# Fitting a nanobody to a helical face of TusB

The surface this nanobody covers on TusB, a protein from Alteromonadaceae, is centred on a largely hydrophobic helix, with polar and charged side chains along its edges and on the neighbouring strands and loops.

Target sequence: MILHKLSHSPYSQKNFVSLLTRITDKDGILLTQDATYALSSTEYCQLLLKQTVNVYALEPDTIARGIQPVMSEIQLVDYAEFVTLALKYNNVISW

Starting nanobody: QVQLQESGGGLVQAGGSLRLSCAASGGTSSLDAMGWFRQAPGKEREFVAASNLITGKTYYADSVRGRFTISRDNAKNTVYLEMNSLKPEDTAVYYCAADRIVRYGGDVDVEDIFWGQGTQVTVSS

Folding the sequences together gives this model.
Amino acid sequence: MILHKLSHSPYSQKNFVSLLTRITDKDGILLTQDATYALSSTEYCQLLLKQTVNVYALEPDTIARGIQPVMSEIQLVDYAEFVTLALKYNNVISW
Amino acid sequence: QVQLQESGGGLVQAGGSLRLSCAASGGTSSLDAMGWFRQAPGKEREFVAASNLITGKTYYADSVRGRFTISRDNAKNTVYLEMNSLKPEDTAVYYCAADRIVRYGGDVDVEDIFWGQGTQVTVSS
């Protein structure tokens, strides 16, 4: 099981959709930094949730950017929860 | 550098119990999560249990829920895995694992997982 940590805006990442095809339904996705801008788009949120139900976003990064998430299926996590997610998946890949 | 030392492995009959310990040393800052993985011969390493050392929250794989208990001693930077109702399927090398938060300016990340060398648990039928 892999935790995929995304940190770049989906609006600026040209290969975003093709990268998502590498994610299995047992993996997790964690939106960090500018990747949290995906939370403002129903289209991007639906693409993420199509790959796995285990979709998370860092709450501090979301708040820092003034983002209002459009879908409740994506779980907001704090830093303490982030560290445990990273351990649970035992392999973190940064994009 | 953080070092993790497992102990408490051994041979036990099915239905028996063991208690594993993992002590962390060599770091200057606290670890933020510690846990256990296992690897049986010919299989991939799999998650067993974890404890969040900031909040105290615990997590278990479905295969061990209700039989294993993770606990901690924060004064000693040590976690324990109390394994009850052991089955032959629990036979594996058990690895301690840990990580922690790192900060870069306004950004937060997690260090790569620190791994122990493993301790053998063998459950005879």

All structures and binding effects here are computed, and none was measured. Numbering runs sequentially along each chain and follows no antibody scheme.

At the start, the nanobody's CDR1 rests on target V83, while CDR2 meets A80 and T84. CDR3 follows the helix from Y79 to L87 and reaches K5 on a strand, and the framework covers L87, K88 and N90. Every edit is in the nanobody, and each design is compared with the baseline, the best design so far.

## 1. V108F/I113V

With V108F/I113V in CDR3, predicted affinity decreases. In the baseline, V108 lies against target Y79, and I113 against L87 and N90. The edits enlarge one hydrophobic side chain and trim the other, but the new complex cannot be placed reliably, so their separate effects are unknown.

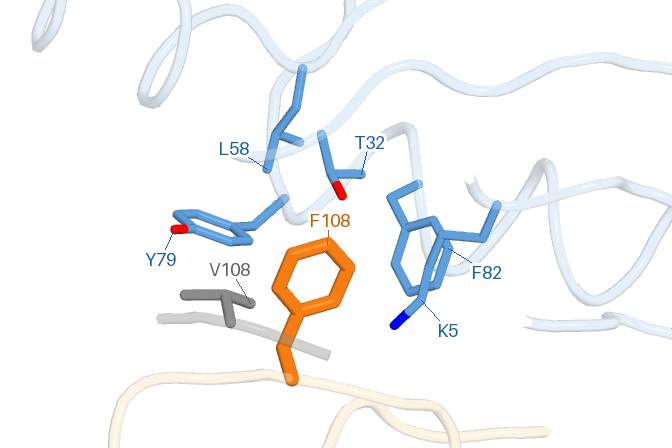
V108F near target K5, Y79 and F82, with the old side chain gray, the new one orange and target residues blue. Each close-up shows one of several predicted models, with close polar atoms joined by dashes; a bond that most other predictions lack is treated as absent in the text.

## 2. A98D

A98D, at the base of CDR3, ranks lower. The alanine only grazes target L87, and the aspartate variant has no dependable binding geometry. A charge may be hard to accommodate so near a hydrophobic part of the interface.

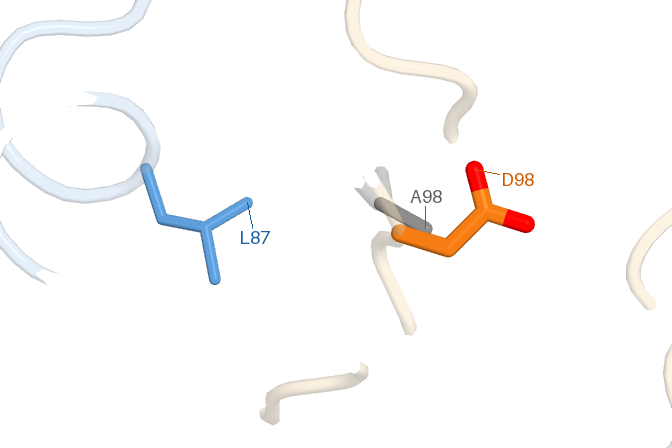
A98D beside target L87.

## 3. N52P

N52P in CDR2 comes out far ahead in the prediction and becomes the baseline. The asparagine hydrogen-bonds to target T84 and the backbone of A80; proline gives up those bonds and packs against both residues. Its compact, nonpolar ring probably suits this shallow stretch of helix and may stiffen the loop.

The surrounding interface adjusts too. Nanobody A50 now meets target L87, Y59 reaches L85, and the K57 backbone hydrogen-bonds to E81. Nanobody F37 loses its packing with target L87, D99 its bond to that residue's backbone, and D109 its salt bridge to K5. Losing several polar bonds can evidently go with a much better predicted fit.

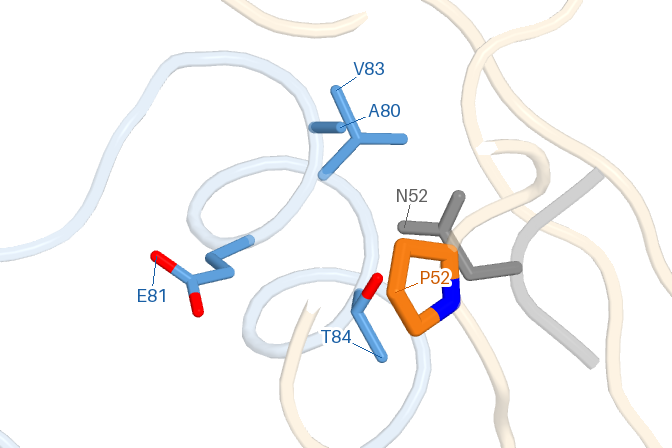
N52P with target A80, E81, V83 and T84.

## 4. D32L/D112I

Adding D32L/D112I makes the modelled interaction much weaker. Baseline D32 in CDR1 rests on target V83, whereas D112 in CDR3 has no persistent target contact. Both edits swap a charge for a hydrophobic group, and with no trustworthy model of the complex, this design alone cannot tell them apart.

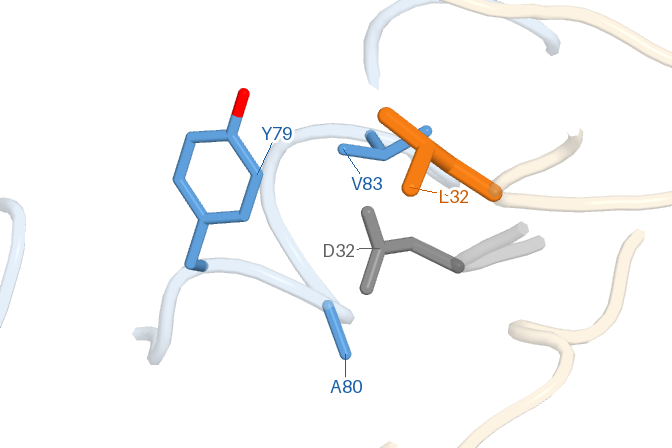
D32L near target Y79, A80 and V83.

## 5. D32L/I101V/V108I

Predicted affinity is far lower for D32L/I101V/V108I. In the baseline, D32 contacts target V83, I101 covers Y79, F82 and V83, and V108 meets Y79 and F82 while its backbone bonds to K5. Shortening one CDR3 side chain and lengthening another might upset their shared packing, but the variant's placement is too uncertain to confirm that.

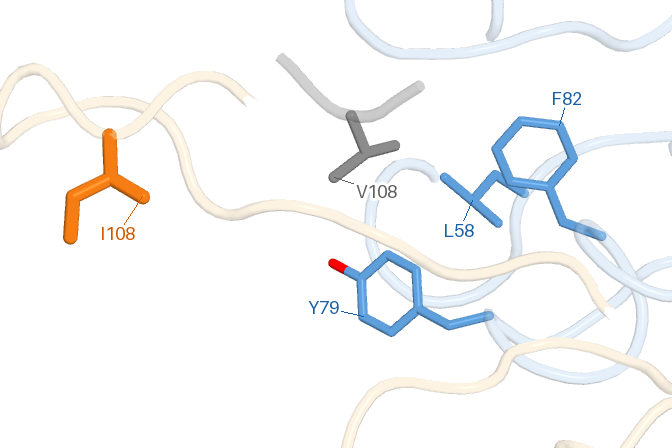
V108I laid onto the earlier design's pose, beside target L58, Y79 and F82.

## 6. D32L/S51G/G106D

D32L/S51G/G106D ranks higher, and all three edits join N52P in the baseline. L32 lacks the steady contact that D32 makes with target V83. Position 51 in CDR2 still just brushes T84, and position 106 in CDR3 keeps its backbone hydrogen bond to target Q33. The bond from the K57 backbone to target E81 disappears. These contacts do not explain the gain, which cannot be assigned to any one edit.

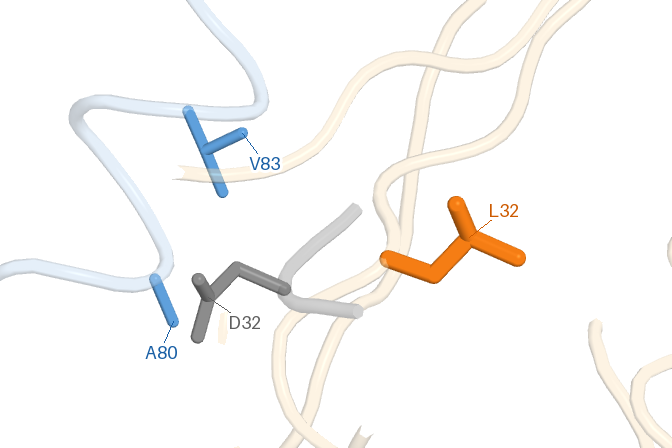
D32L alongside target A80 and V83.

## 7. D99G/V108I/D109Q

D99G/V108I/D109Q leaves predicted affinity about the same, so the baseline stays. Baseline D99 packs against target L87 and once again bonds to its backbone; glycine loses both contacts. I108 preserves valine's contacts with target K5, Y79 and F82, and position 109 remains peripheral. Elsewhere, nanobody P52 gains packing with target E81 and K57 bonds to Q75 and E81, while F37 leaves N90. The gains and losses may cancel.

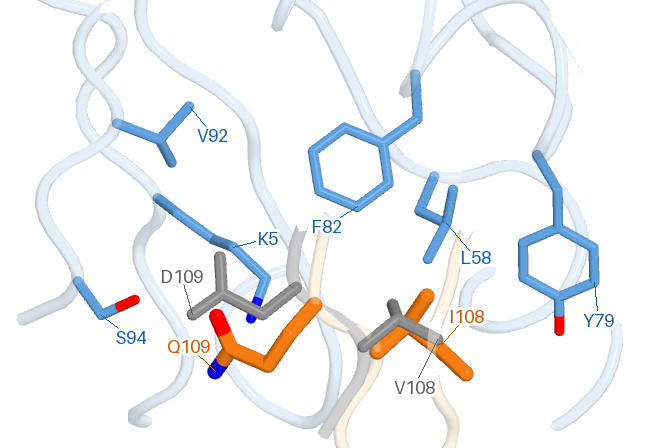
V108I/D109Q among target K5, Y79, F82 and S94.

## 8. I101V/Y104D/D112I

The CDR3 edits I101V/Y104D/D112I come out far behind in the prediction. Of the original residues, only I101 steadily touches the target, at Y79, F82 and V83, and no reliable complex emerges for the variant. It shares D112I with design 4 and I101V with design 5, so either could contribute, as could Y104D.

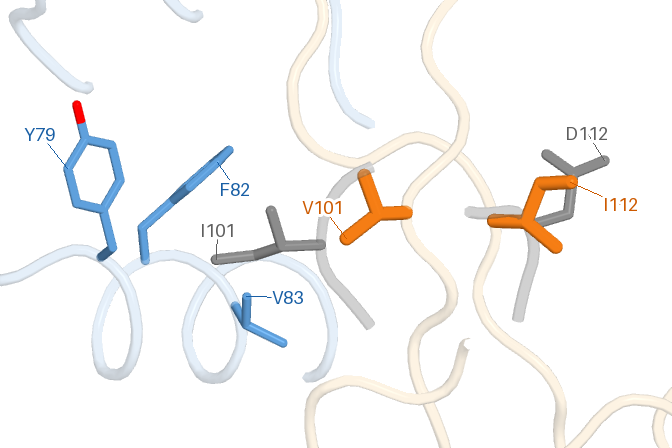
I101V/D112I with target Y79, F82 and V83.

## 9. L53W/D106Q

With L53W/D106Q, predicted affinity decreases sharply. In CDR2, tryptophan keeps leucine's contact with target A80 and extends to V83. In CDR3, Q106 loses the backbone bond to target Q33 and merely skims Y79. The cost could lie in that lost bond or in accommodating the bulky ring, despite its wider contact.

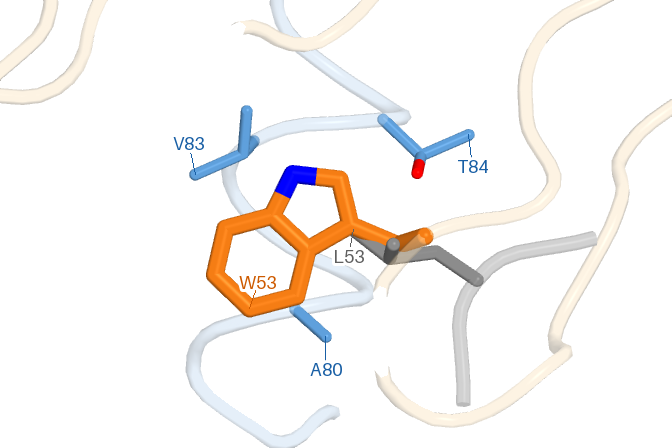
L53W against target A80, V83 and T84.

## 10. G56A/Y59F

The modelled interaction gets weaker with G56A/Y59F in CDR2. A56 loses glycine's glancing contact with target E81, while F59 covers T84, L85 and K88 just as tyrosine does. The contacts explain little here; the loop may prefer glycine's flexibility, or the tyrosine hydroxyl may suit this partly polar edge.

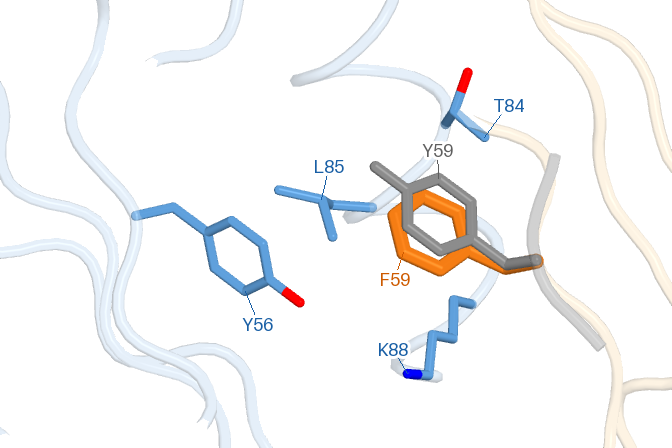
Y59F near target Y56, T84, L85 and K88.

## 11. A33L/G51W/D106N

A33L/G51W/D106N ranks far lower. Baseline A33 sits against target V83 and T84, G51 lies just within reach of T84, and the D106 backbone bonds to Q33. Crowding from two much larger side chains near the helix is plausible, although the variant gives no convincing pose in which to check it.

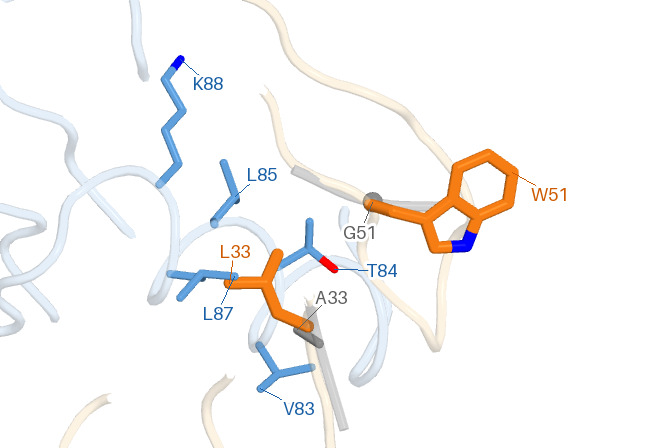
A33L/G51W laid onto the earlier design's pose, near target V83, T84 and L87.

## 12. L31D/R100T/D109N

For L31D/R100T/D109N, predicted affinity is much lower. L31 in CDR1 packs against target A80, whereas D31 only grazes V83. Position 100 stays marginal, and N109 gains a hydrogen bond to target K5, but nanobody I101 slips off F82. The new bond may be poor compensation for the lost hydrophobic packing.

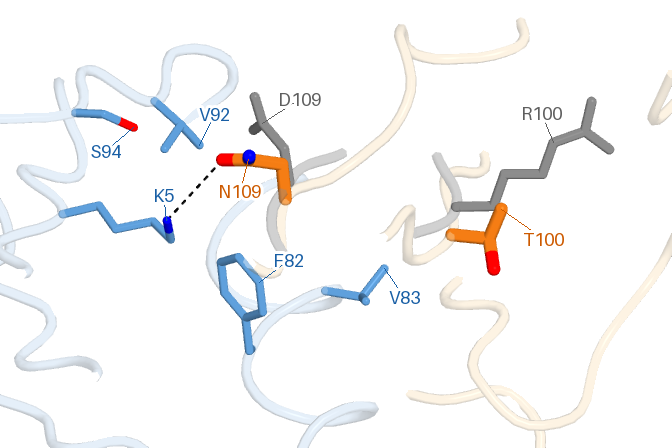
R100T/D109N with target K5, F82 and V83.

## 13. Y59T

Y59T alone makes the modelled interaction far weaker. The tyrosine spans target T84, L85 and K88, and with threonine the nanobody can no longer be positioned with confidence. A short, branched side chain probably cannot cover the same stretch, which phenylalanine still reaches in design 10.

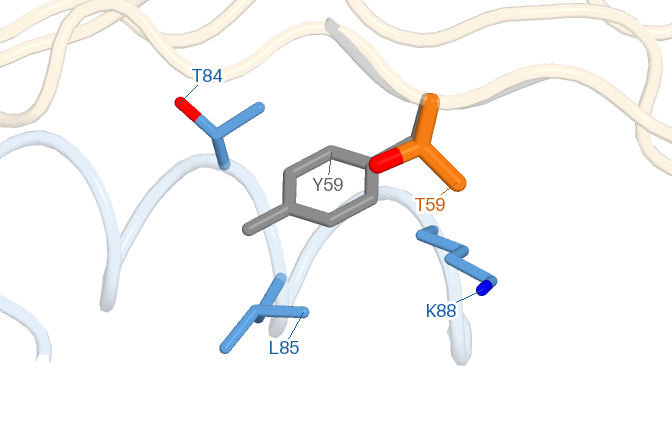
Y59T laid onto the earlier design's pose, beside target T84, L85 and K88.

## 14. L31F/A97I

L31F/A97I falls far behind in the prediction. Baseline L31 rests on target A80, and A97, at the foot of CDR3, scarcely reaches L87. Both edits add hydrophobic bulk, perhaps more than there is room for, but the resulting complex is too uncertain to locate a problem.

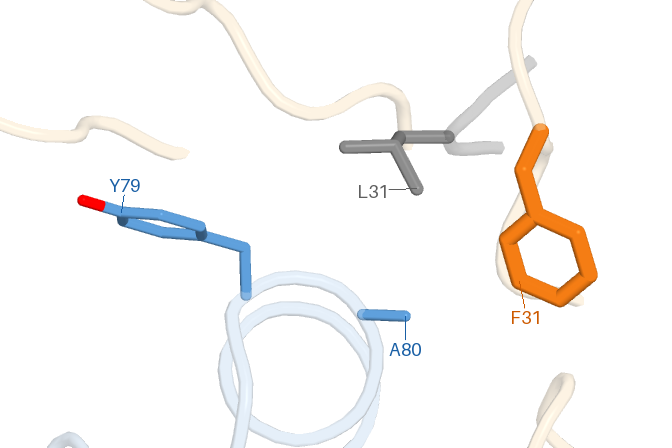
L31F next to target Y79 and A80.

## 15. L31I/K57S/D99P

Predicted affinity decreases steeply with L31I/K57S/D99P. I31 loses leucine's contact with target A80, while S57 gains a backbone bond to E81. P99 packs against V83 and L87 but lacks aspartate's bond to the L87 backbone, and nanobody V110 leaves V83. Design 7 loses that same bond at no net cost, so a CDR3 distorted by proline or the lost CDR1 packing seems a likelier cause.

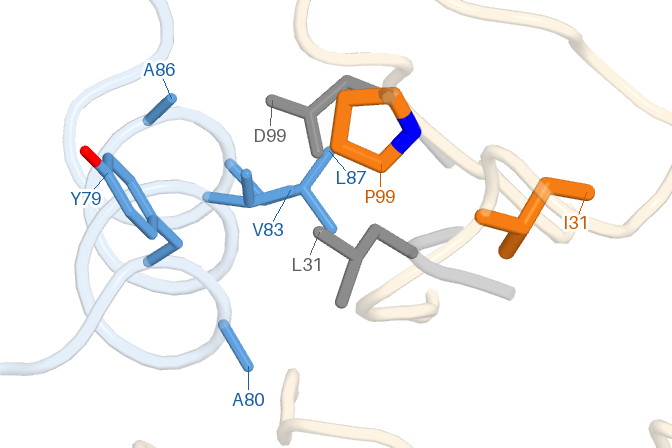
L31I/D99P around target A80, V83 and L87.

## 16. L53V/D109N

L53V/D109N ranks much lower. V53 retains the contact with target A80, N109 trades faint contacts for a hydrogen bond to K5, and nanobody K57 gains one to Q75. Nothing in these contacts accounts for the drop. D109N also occurs in design 12, which casts suspicion on it without isolating it.

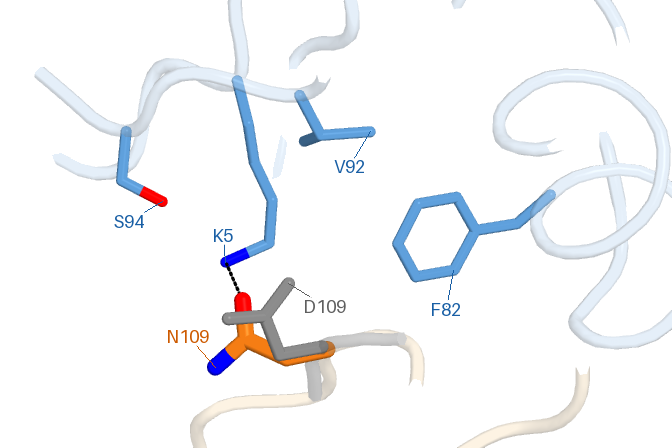
D109N near target K5, F82, V92 and S94.

## 17. D112I

With D112I by itself, predicted affinity is far lower. D112 makes no lasting contact with the target, yet replacing it leaves no well-defined complex. The aspartate may help hold CDR3 in shape or keep this part of the loop facing solvent. This edit could be enough to explain designs 4 and 8, which therefore say little about their other edits.

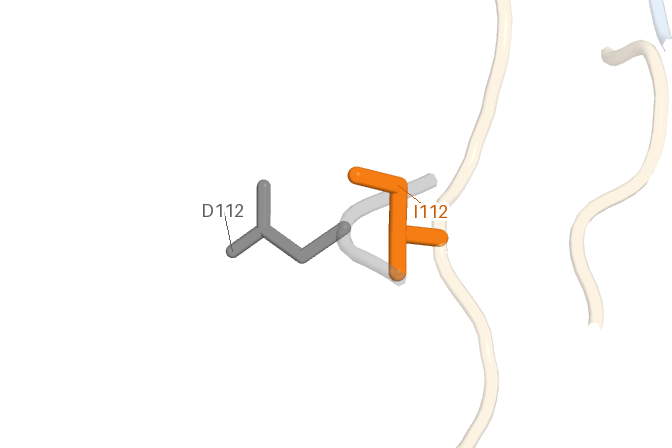
D112I, with no target residue close enough to be drawn.

## 18. I54S/V108I

With I54S/V108I, predicted affinity increases, and both edits are kept. In CDR2, I54 packs against target A80, whereas the smaller, polar serine only brushes D78 and A80. I108 keeps the backbone bond to target K5 and the packing with Y79 and F82. Serine may suit the acidic edge, and isoleucine may fill the aromatic patch better, but neither edit is tested alone.

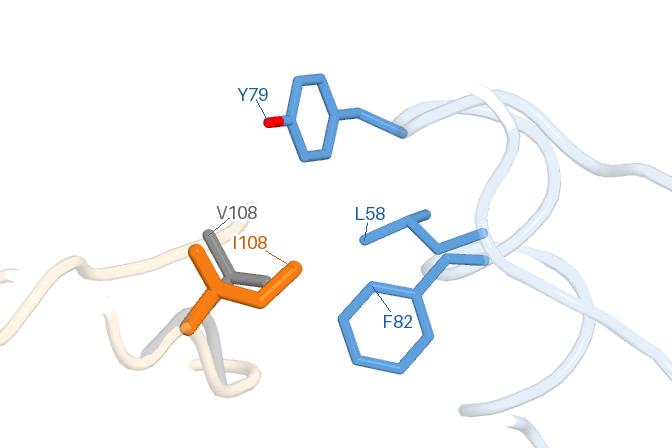
V108I against target L58, Y79 and F82.

## What this surface wants from a binder

The best design is design 18, which carries D32L/S51G/N52P/I54S/G106D/V108I and comes out far ahead of the start in the prediction, with a confidently modelled interface.

Final sequence: QVQLQESGGGLVQAGGSLRLSCAASGGTSSLLAMGWFRQAPGKEREFVAAGPLSTGKTYYADSVRGRFTISRDNAKNTVYLEMNSLKPEDTAVYYCAADRIVRYGDDIDVEDIFWGQGTQVTVSS

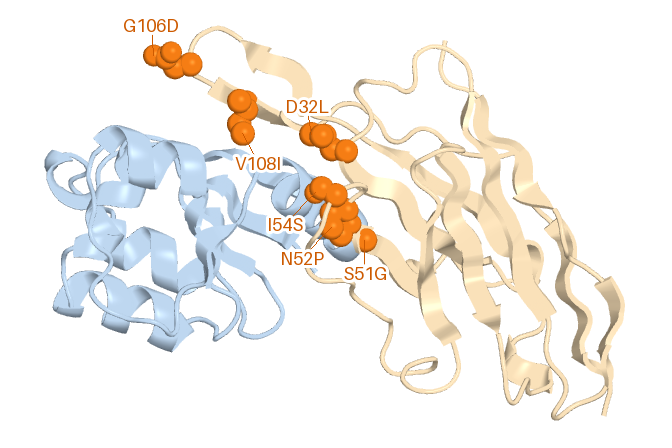
The whole final complex, with the target pale blue, the nanobody pale orange and side chains that differ from the start as orange spheres.

The predictions favor close, mostly nonpolar coverage of the helix. Medium-sized aliphatic side chains, nanobody I101, I108 and V110, cover target Y79, F82, V83 and A86, and in the final model L32 also settles against Y79, A80 and V83. Compact A33 and P52 fit near target T84, with proline the one improvement traced to a single edit. Position 59 appears to need an aromatic ring across T84, L85 and K88, while nanobody F37, F47, A50, D99 and I113 surround target L87.

Polar contacts sit at the rim, where the backbones of nanobody D106 and I108 bond to target Q33 and K5, respectively, and D107 forms a salt bridge with K5.

The predictions argue against aspartate at nanobody position 98, threonine at 59 and isoleucine at 112, even though that last position lies off the interface. Less certainly, because the edits come in groups, they favor keeping L31, L53, I101 and D109 and avoiding bulk at 33, 51 and 97. An extra hydrogen bond is a poor guide to predicted affinity here; preserving the helix packing and the residues that may shape the loops is the better bet.